Student: The target is a PilZ domain-containing protein from Pseudomonas: MFASTQPLVVDELFMSLSERRFQRYHLTPGAFSRQRIRGTGLLAGIKGWKDCRVKDMSVAGALILAKQEHQLGSKIEVELETTDGTRMVFLGEVVNLGKDHNSNEHKIGMKIQAPKGGSAEAEFLDSLESRFKASA

The starting minibinder is: MPLREEELTPQERRAYRAFRRRMRRLLRRHPRLSLLSFQRAFLGIAEEVIAGIDIEDELRFLRFLYREGMREYERVQRQ

Predicted structure:
């Protein structure tokens, strides 16, 4: 007899799979040789890349510390370069703003635009668990 | 302990209100939505409302949103 337990099993399986998508991992700063942020648009070419630190990341979002202010709703790019030289640029939108009391920097909540399949960016997001599981 | 609405931080409460508004709109427009379609819509809405916000316990908050969304879904299905 399985009818009375089927909705619970489906909900729990759904939530288990969904939790992997939303799980955030703290990024180890030593894993990267470069972390930078910039806005997009005409002023981005003039202002250029600025240093940042990606505090944590999921498949769909990132929490970034930066000295420069960014506006809600603006489009941004975040560059990560691993110590072995792999360069990645994540596109997204600022969806939340705050202040980090420890560093007195801006906290920037980014919604990540899904990268193209097969890209270095997509592979990196798919590998967050294996790279940073101990930091979860 | 399951997260309760009164325990939400201000940022979490704003995300929950946006989620609730969007979920109620969806269910009003699709009152006979299948469970699978509901679950897909839940993921899309949840992804947008929680992306990049400062949440104390992301998985606990996600489970709270799902519980709230499922409650509304079940209520609409009974009508």
């Amino acid at each position: 007899m399985f009818a009375s337990t089927q909705p619970l099993v489906v909900d729990e399986l759904f939530m288990s799979l969904s939790e992997r998508r939303f799980q955030r991992y703290h990024l180890t700063p030593g894993a990267f040789s470069r972390q930078r942020i910039r806005g997009t648009g005409l002023l981005a070419g003039i202002k250029g890349w600025k240093d940042c630190r990606v505090k944590d990341m999921s498949v769909a979002g990132a929490l970034i510390l930066a000295k420069q202010e960014h506006q809600l709703g603006s489009k941004i790019e975040v560059e990560l370069e691993t110590t072995d030289g792999t360069r990645m640029v994540f596109l997204g939108e600022v969806v939340n703003l705050g202040k980090d009391h420890n560093s007195n920097e801006h906290k920037i909540g980014m919604k990540i635009q899904a990268p193209k399949g097969g890209s270095a960016e997509a592979e990196f997001l798919d590998s967050l668990e294996s790279r940073f599981k101990a930091s979860a | 302990m399951p997260l309760r609405e009164e325990e939400l931080t201000p940022q979490e409460r704003r995300a929950y209100r946006a989620f609730r508004r969007r979920m109620r709109r969806l269910l009003r427009r699709h009152p006979r939505l299948s469970l699978l379609s509901f679950q897909r819509a839940f993921l899309g809405i949840a992804e947008e409302v929680i992306a990049g916000i400062d949440i104390e316990d992301e998985l606990r908050f996600l489970r709270f949103l799902y519980r709230e969304g499922m409650r509304e879904y079940e209520r609409v299905q009974r009508q």

All structures and binding effects here are computed, not measured.

What happens if the binder changes Q to E at position 39, A to G at 51, I to F at 53 and E to Q at 58?

Tutor: Predicted affinity falls, so the start remains the baseline. There, binder Q39 rests against target F14, and E58 against target R24. In the binder's loop, A51 and I53 make backbone hydrogen bonds to target N96 and R24, respectively. Glycine may loosen that loop, but the variant has no reliable pose to show which change matters.

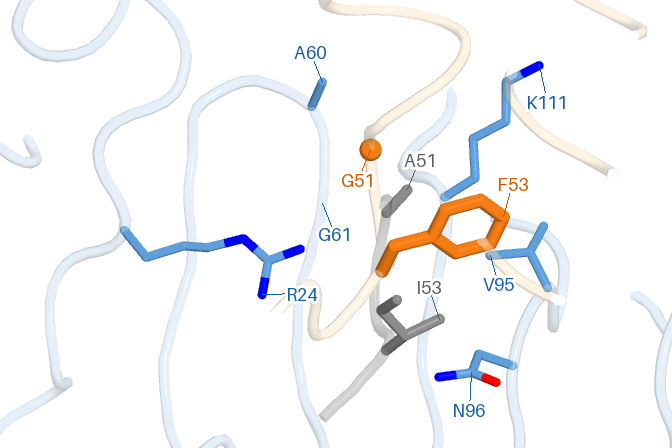
A to G at position 51 and I to F at 53 near target R24, N96 and K111, with old side chains gray, new ones orange and target residues blue. In every panel, a dashed line is a polar contact in that particular model; a bond that most other predictions lack is treated as absent in the text.

Student: What about A to D at position 51 with G to M at 52?

Tutor: This is expected to reduce affinity, and the binding arrangement becomes uncertain. Binder A51 sits against target K111, while G52 grazes a patch including target A62, N96 and M110. Larger side chains may not fit so close to that surface.

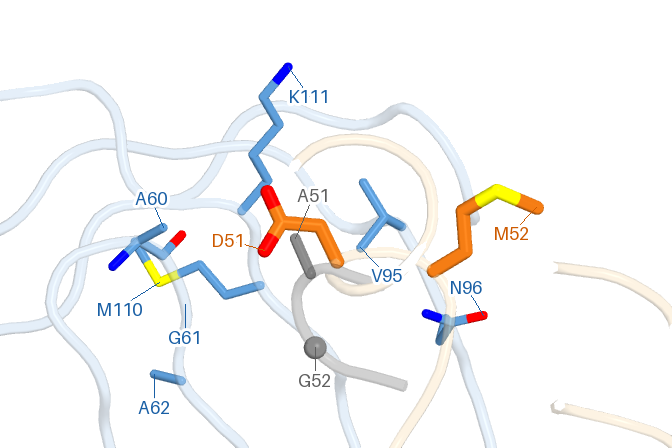
A to D at position 51 and G to M at 52, laid onto the baseline pose near target N96, M110 and K111.

Student: And L to H at position 43, I to V at 53, E to D at 58 and L to F at 62?

Tutor: Predicted affinity rises, making this the baseline. On the binder's second helix, H43 trades leucine's contact with target F14 for S18 and a hydrogen bond to R21. V53 keeps its backbone bond to target R24. On the third helix, D58 adds a salt bridge and a hydrogen bond to that arginine, and F62 reaches target S18. The new polar pairings plausibly help, though no change is isolated.

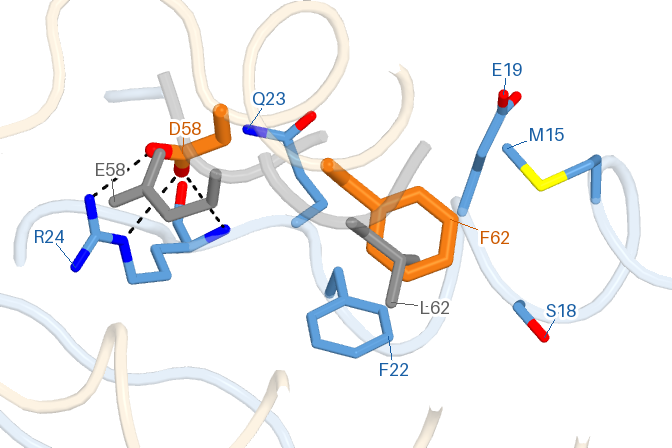
L to F at position 62 and E to D at 58, with target M15, F22 and R24.

Student: Suppose we change Q to E at position 11 and D to R at 58?

Tutor: Expected affinity drops sharply, with no dependable pose. Binder Q11 only brushes target K107, whereas D58 pairs with target R24. Setting one positive charge against another is the likelier problem.

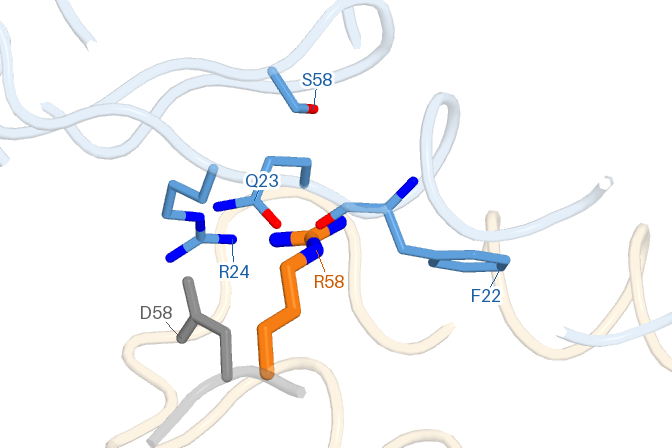
D to R at position 58, near target F22, Q23 and R24.

Student: How about A to L at position 46, V to T at 53, I to D at 55 and Y to M at 66?

Tutor: That brings a large predicted loss of affinity. Methionine cannot reproduce the hydrogen bond from binder Y66 to target D11. Leucine could crowd target F22, which binder A46 just reaches, and the loop near target R24 becomes more polar. Without a trustworthy pose, these remain possibilities.

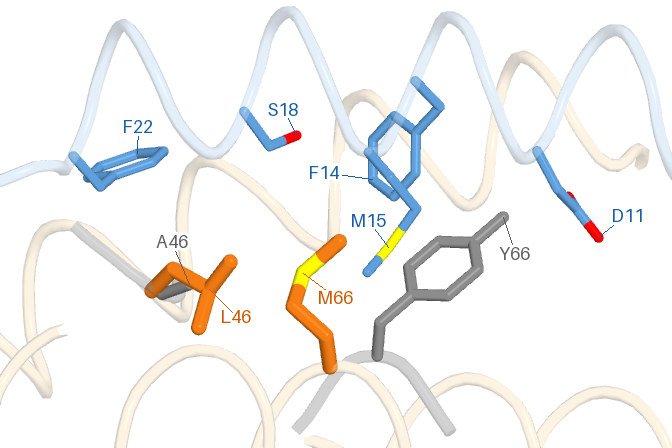
Y to M at position 66 and A to L at 46, with target D11, F14 and F22.

Student: What does H to I at position 43 do alongside V to L at 53?

Tutor: It is expected to reduce affinity greatly, and no clear pose emerges. Isoleucine cannot make binder H43's hydrogen bond to target R21. Yet the start has a nonpolar leucine there, so shape, or the change in the loop beside target R24, may also matter.

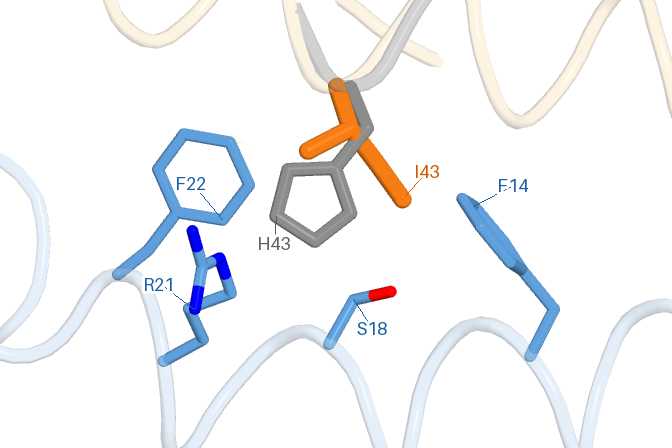
H to I at position 43, overlaid on the baseline pose with target S18, R21 and F22.

Student: And F to L at both positions 42 and 62?

Tutor: Predicted affinity declines, and the binder's placement is uncertain. Binder F42 lies against target F14, and F62 against target M15, S18, E19 and F22. Both sites give up an aromatic ring, so their effects cannot be separated here.

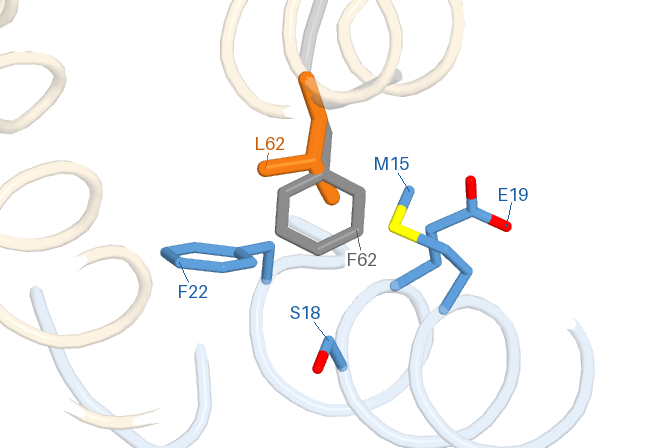
F to L at position 62, with target M15, S18, E19 and F22.

Student: What about D to I at position 54?

Tutor: The prediction is for lower affinity, without a settled pose. In the binder's loop, D54 forms a salt bridge with target K107. Isoleucine has no charge to offer the lysine, which probably explains the loss.

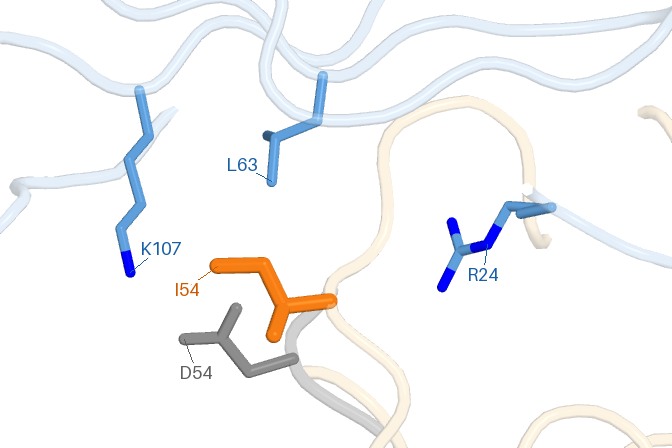
D to I at position 54, near target R24, L63 and K107.

Student: Suppose we try Q to W at position 39 and H to Y at 43?

Tutor: Modelled affinity falls. In the baseline, binder Q39 hydrogen-bonds to target D11, and H43 to target R21. Larger rings may crowd this face of the helix and upset those bonds, but the predicted complex is too uncertain to tell.

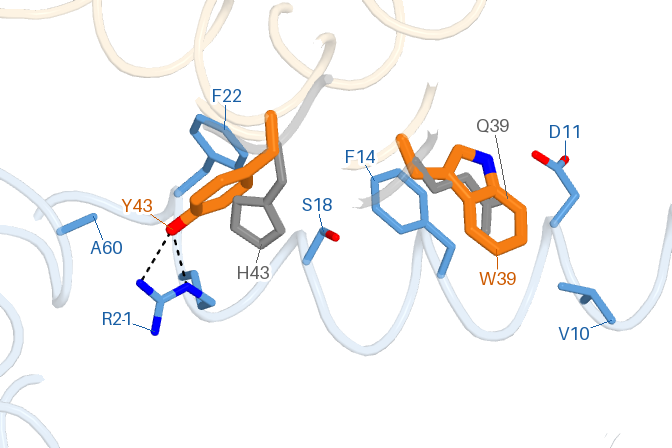
Q to W at position 39 and H to Y at 43, with target D11, F14 and R21.

Student: And F to Q at position 42?

Tutor: Predicted affinity falls steeply, leaving no reliable pose. Binder F42 meets target F14 in a hydrophobic contact between aromatic residues, for which a polar amide is probably a poor substitute.

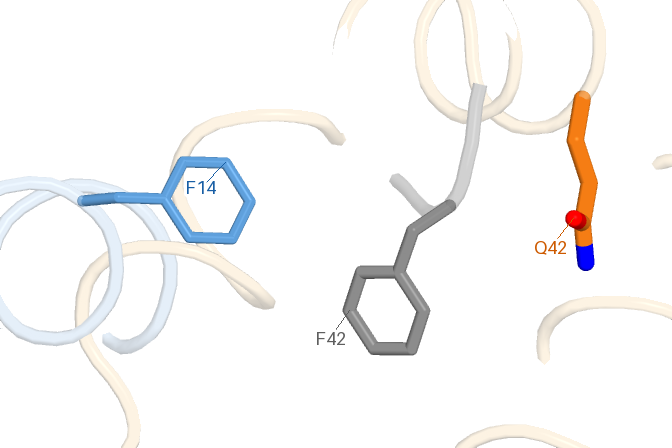
F to Q at position 42, laid onto the baseline pose beside target F14.

Student: What comes of L to G at position 59 with F to L at 62?

Tutor: The pair is expected to enhance affinity and becomes the baseline. Binder G59 nearly loses touch with target E19, while L62 keeps all of phenylalanine's partners. Binder R63 regains a salt bridge with target E12 that the start had, and E47 reaches target K111. Less bulk may let the helix settle closer. Since leucine is tolerated at 62, suspicion for the earlier double-leucine result shifts toward position 42.

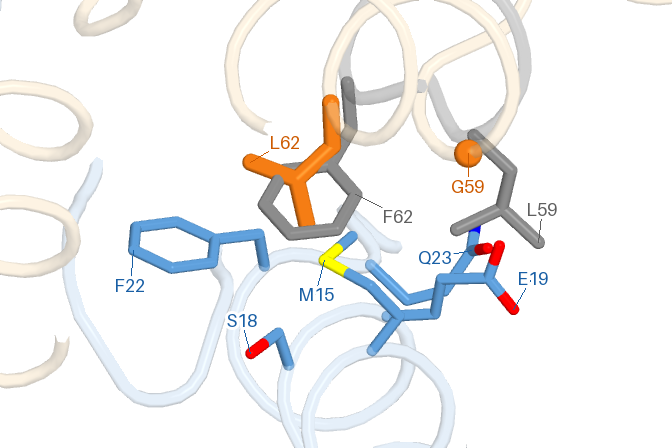
F to L at position 62 and L to G at 59, with target M15, E19 and F22.

Student: How does R to D at position 63 fare?

Tutor: Affinity is predicted to be much lower, with no well-defined pose. Binder R63 bridges to target E12 and E19 and leans on M15. Aspartate would face those acids with a like charge, probably turning attraction into repulsion.

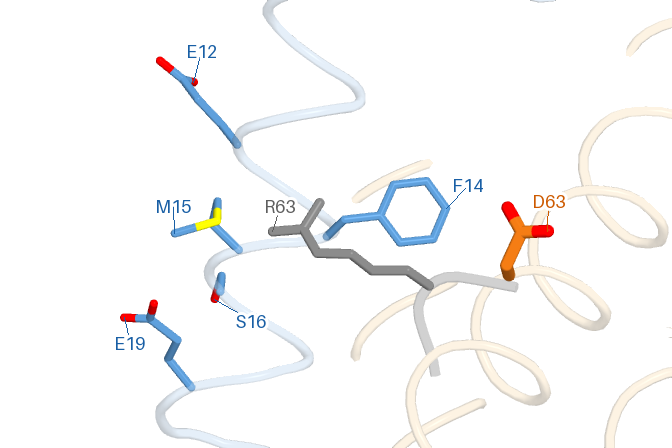
R to D at position 63, near target E12, M15 and E19.

Student: What about D to E at position 54 and L to V at 62?

Tutor: Predicted affinity rises substantially, and both changes enter the baseline. Binder D54 has drifted to the edge of contact with target K107, and the longer glutamate restores the salt bridge. V62 gives up target M15 and E19 but keeps S18 and F22. Better reach and a snugger fit could each contribute.

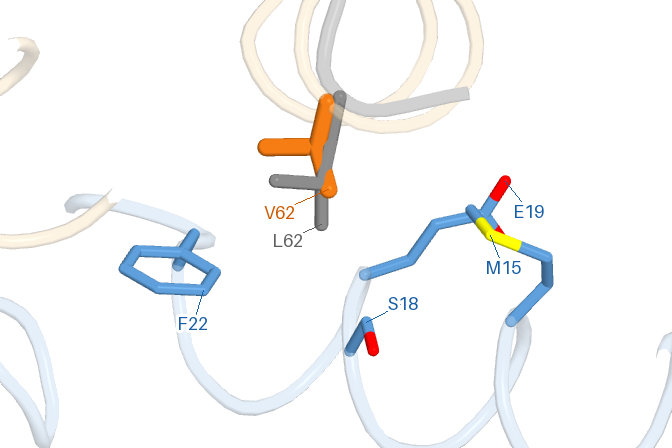
L to V at position 62, with target M15, S18, E19 and F22.

Student: And D to P at position 58 with Y to R at 66?

Tutor: These are expected to reduce affinity markedly, and the pose is unresolved. Proline removes the charge facing target R24 and may distort the binder's helix. Arginine could pair with target D11, but lacks the ring that binder Y66 lays against target F14 and M15.

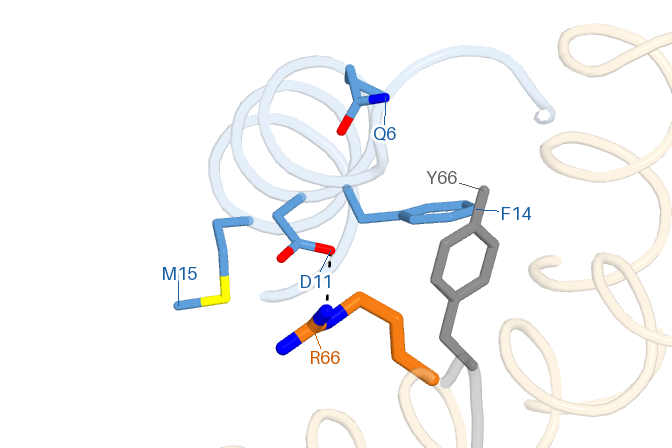
Y to R at position 66, near target D11, F14 and M15.

Student: What does Y to I at position 66 do?

Tutor: Computed affinity drops a long way. Binder I66 still touches target F14 and M15 but loses all contact with D11, including the hydrogen bond. A new salt bridge from binder E54 to target K55 does not compensate. Hydrophobic contact alone seems insufficient at 66.

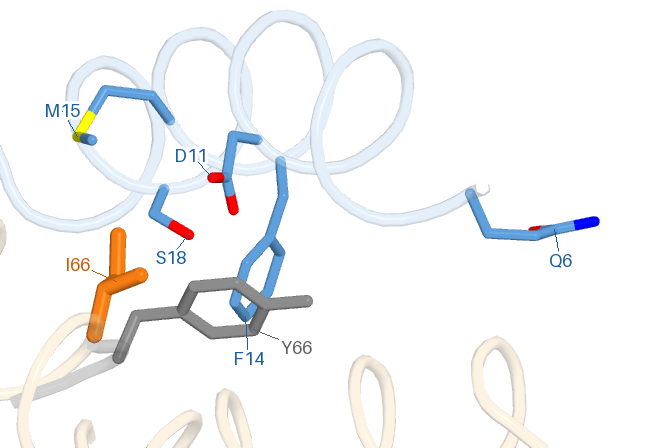
Y to I at position 66, with target D11, F14 and M15.

Student: And E to D at position 47?

Tutor: It is expected to enhance affinity, so it joins the baseline. Like the glutamate, binder D47 forms a salt bridge with target R21 and touches F22 and K111. Nearby, binder H43 shifts its packing from target F22 to S18, and R63 regains packing against target E19. The shorter acid may seat the helix better, though the contacts do not clearly explain the gain.

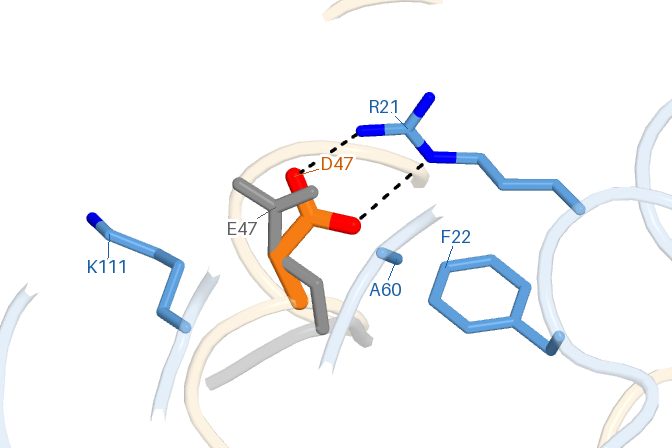
E to D at position 47, with target R21, F22 and K111.

Student: What about F to W at position 42 and D to L at 47?

Tutor: Predicted affinity falls heavily. Binder W42 extends beyond target F14 to M15 and F22, but L47 forfeits the salt bridge with target R21, and H43 loses its hydrogen bond to target S18. The added hydrophobic contact apparently cannot replace these polar links, though tryptophan's bulk could also be responsible.

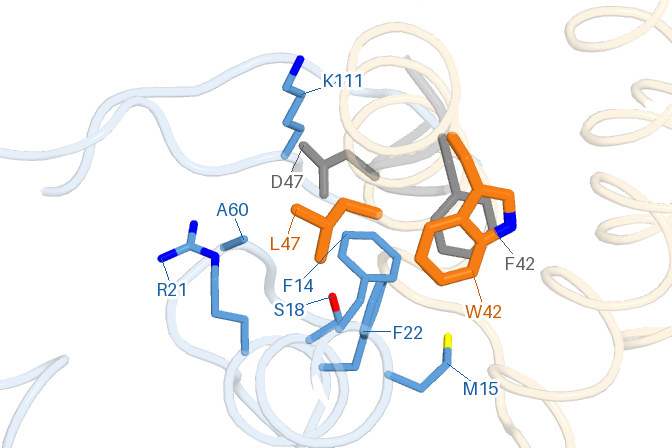
F to W at position 42 and D to L at 47, with target F14, R21 and F22.

Student: Which design comes out best, and what does this target want?

Tutor: The variant with E to D at position 47 does, with a confidently modelled interface and predicted affinity far above the start's. It carries H43, D47, V53, E54, D58, G59 and V62: MPLREEELTPQERRAYRAFRRRMRRLLRRHPRLSLLSFQRAFHGIADEVIAGVEIEDDGRFVRFLYREGMREYERVQRQ

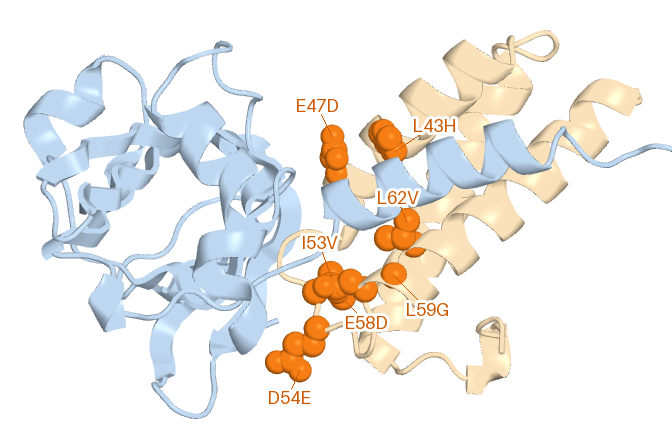
The whole final complex, with the target pale blue, the binder pale orange and side chains that differ from the start as orange spheres.

Tutor: The predictions favor a hydrophobic center ringed by matched charges. Target F14, M15 and F22 suit binder F42, a compact V62 and Y66, whose hydroxyl also reaches target D11. Binder H43 supplies a hydrogen bond to target S18. Acids at binder positions 47, 48, 54 and 58 meet target R21, K111, K107 and R24, respectively, while binder R63 pairs with target E12 and E19. Small residues at 51 to 53 appear to suit the loop's backbone bonds to target N96 and R24.

The predictions most clearly disfavor a polar replacement for binder F42, losing Y66, removing the acid at 54 and reversing the charge at 63. With less certainty, since those changes come in groups, they also argue against losing the acids at 47 and 58 or adding bulk at 39, 43, 46 and 51 to 53.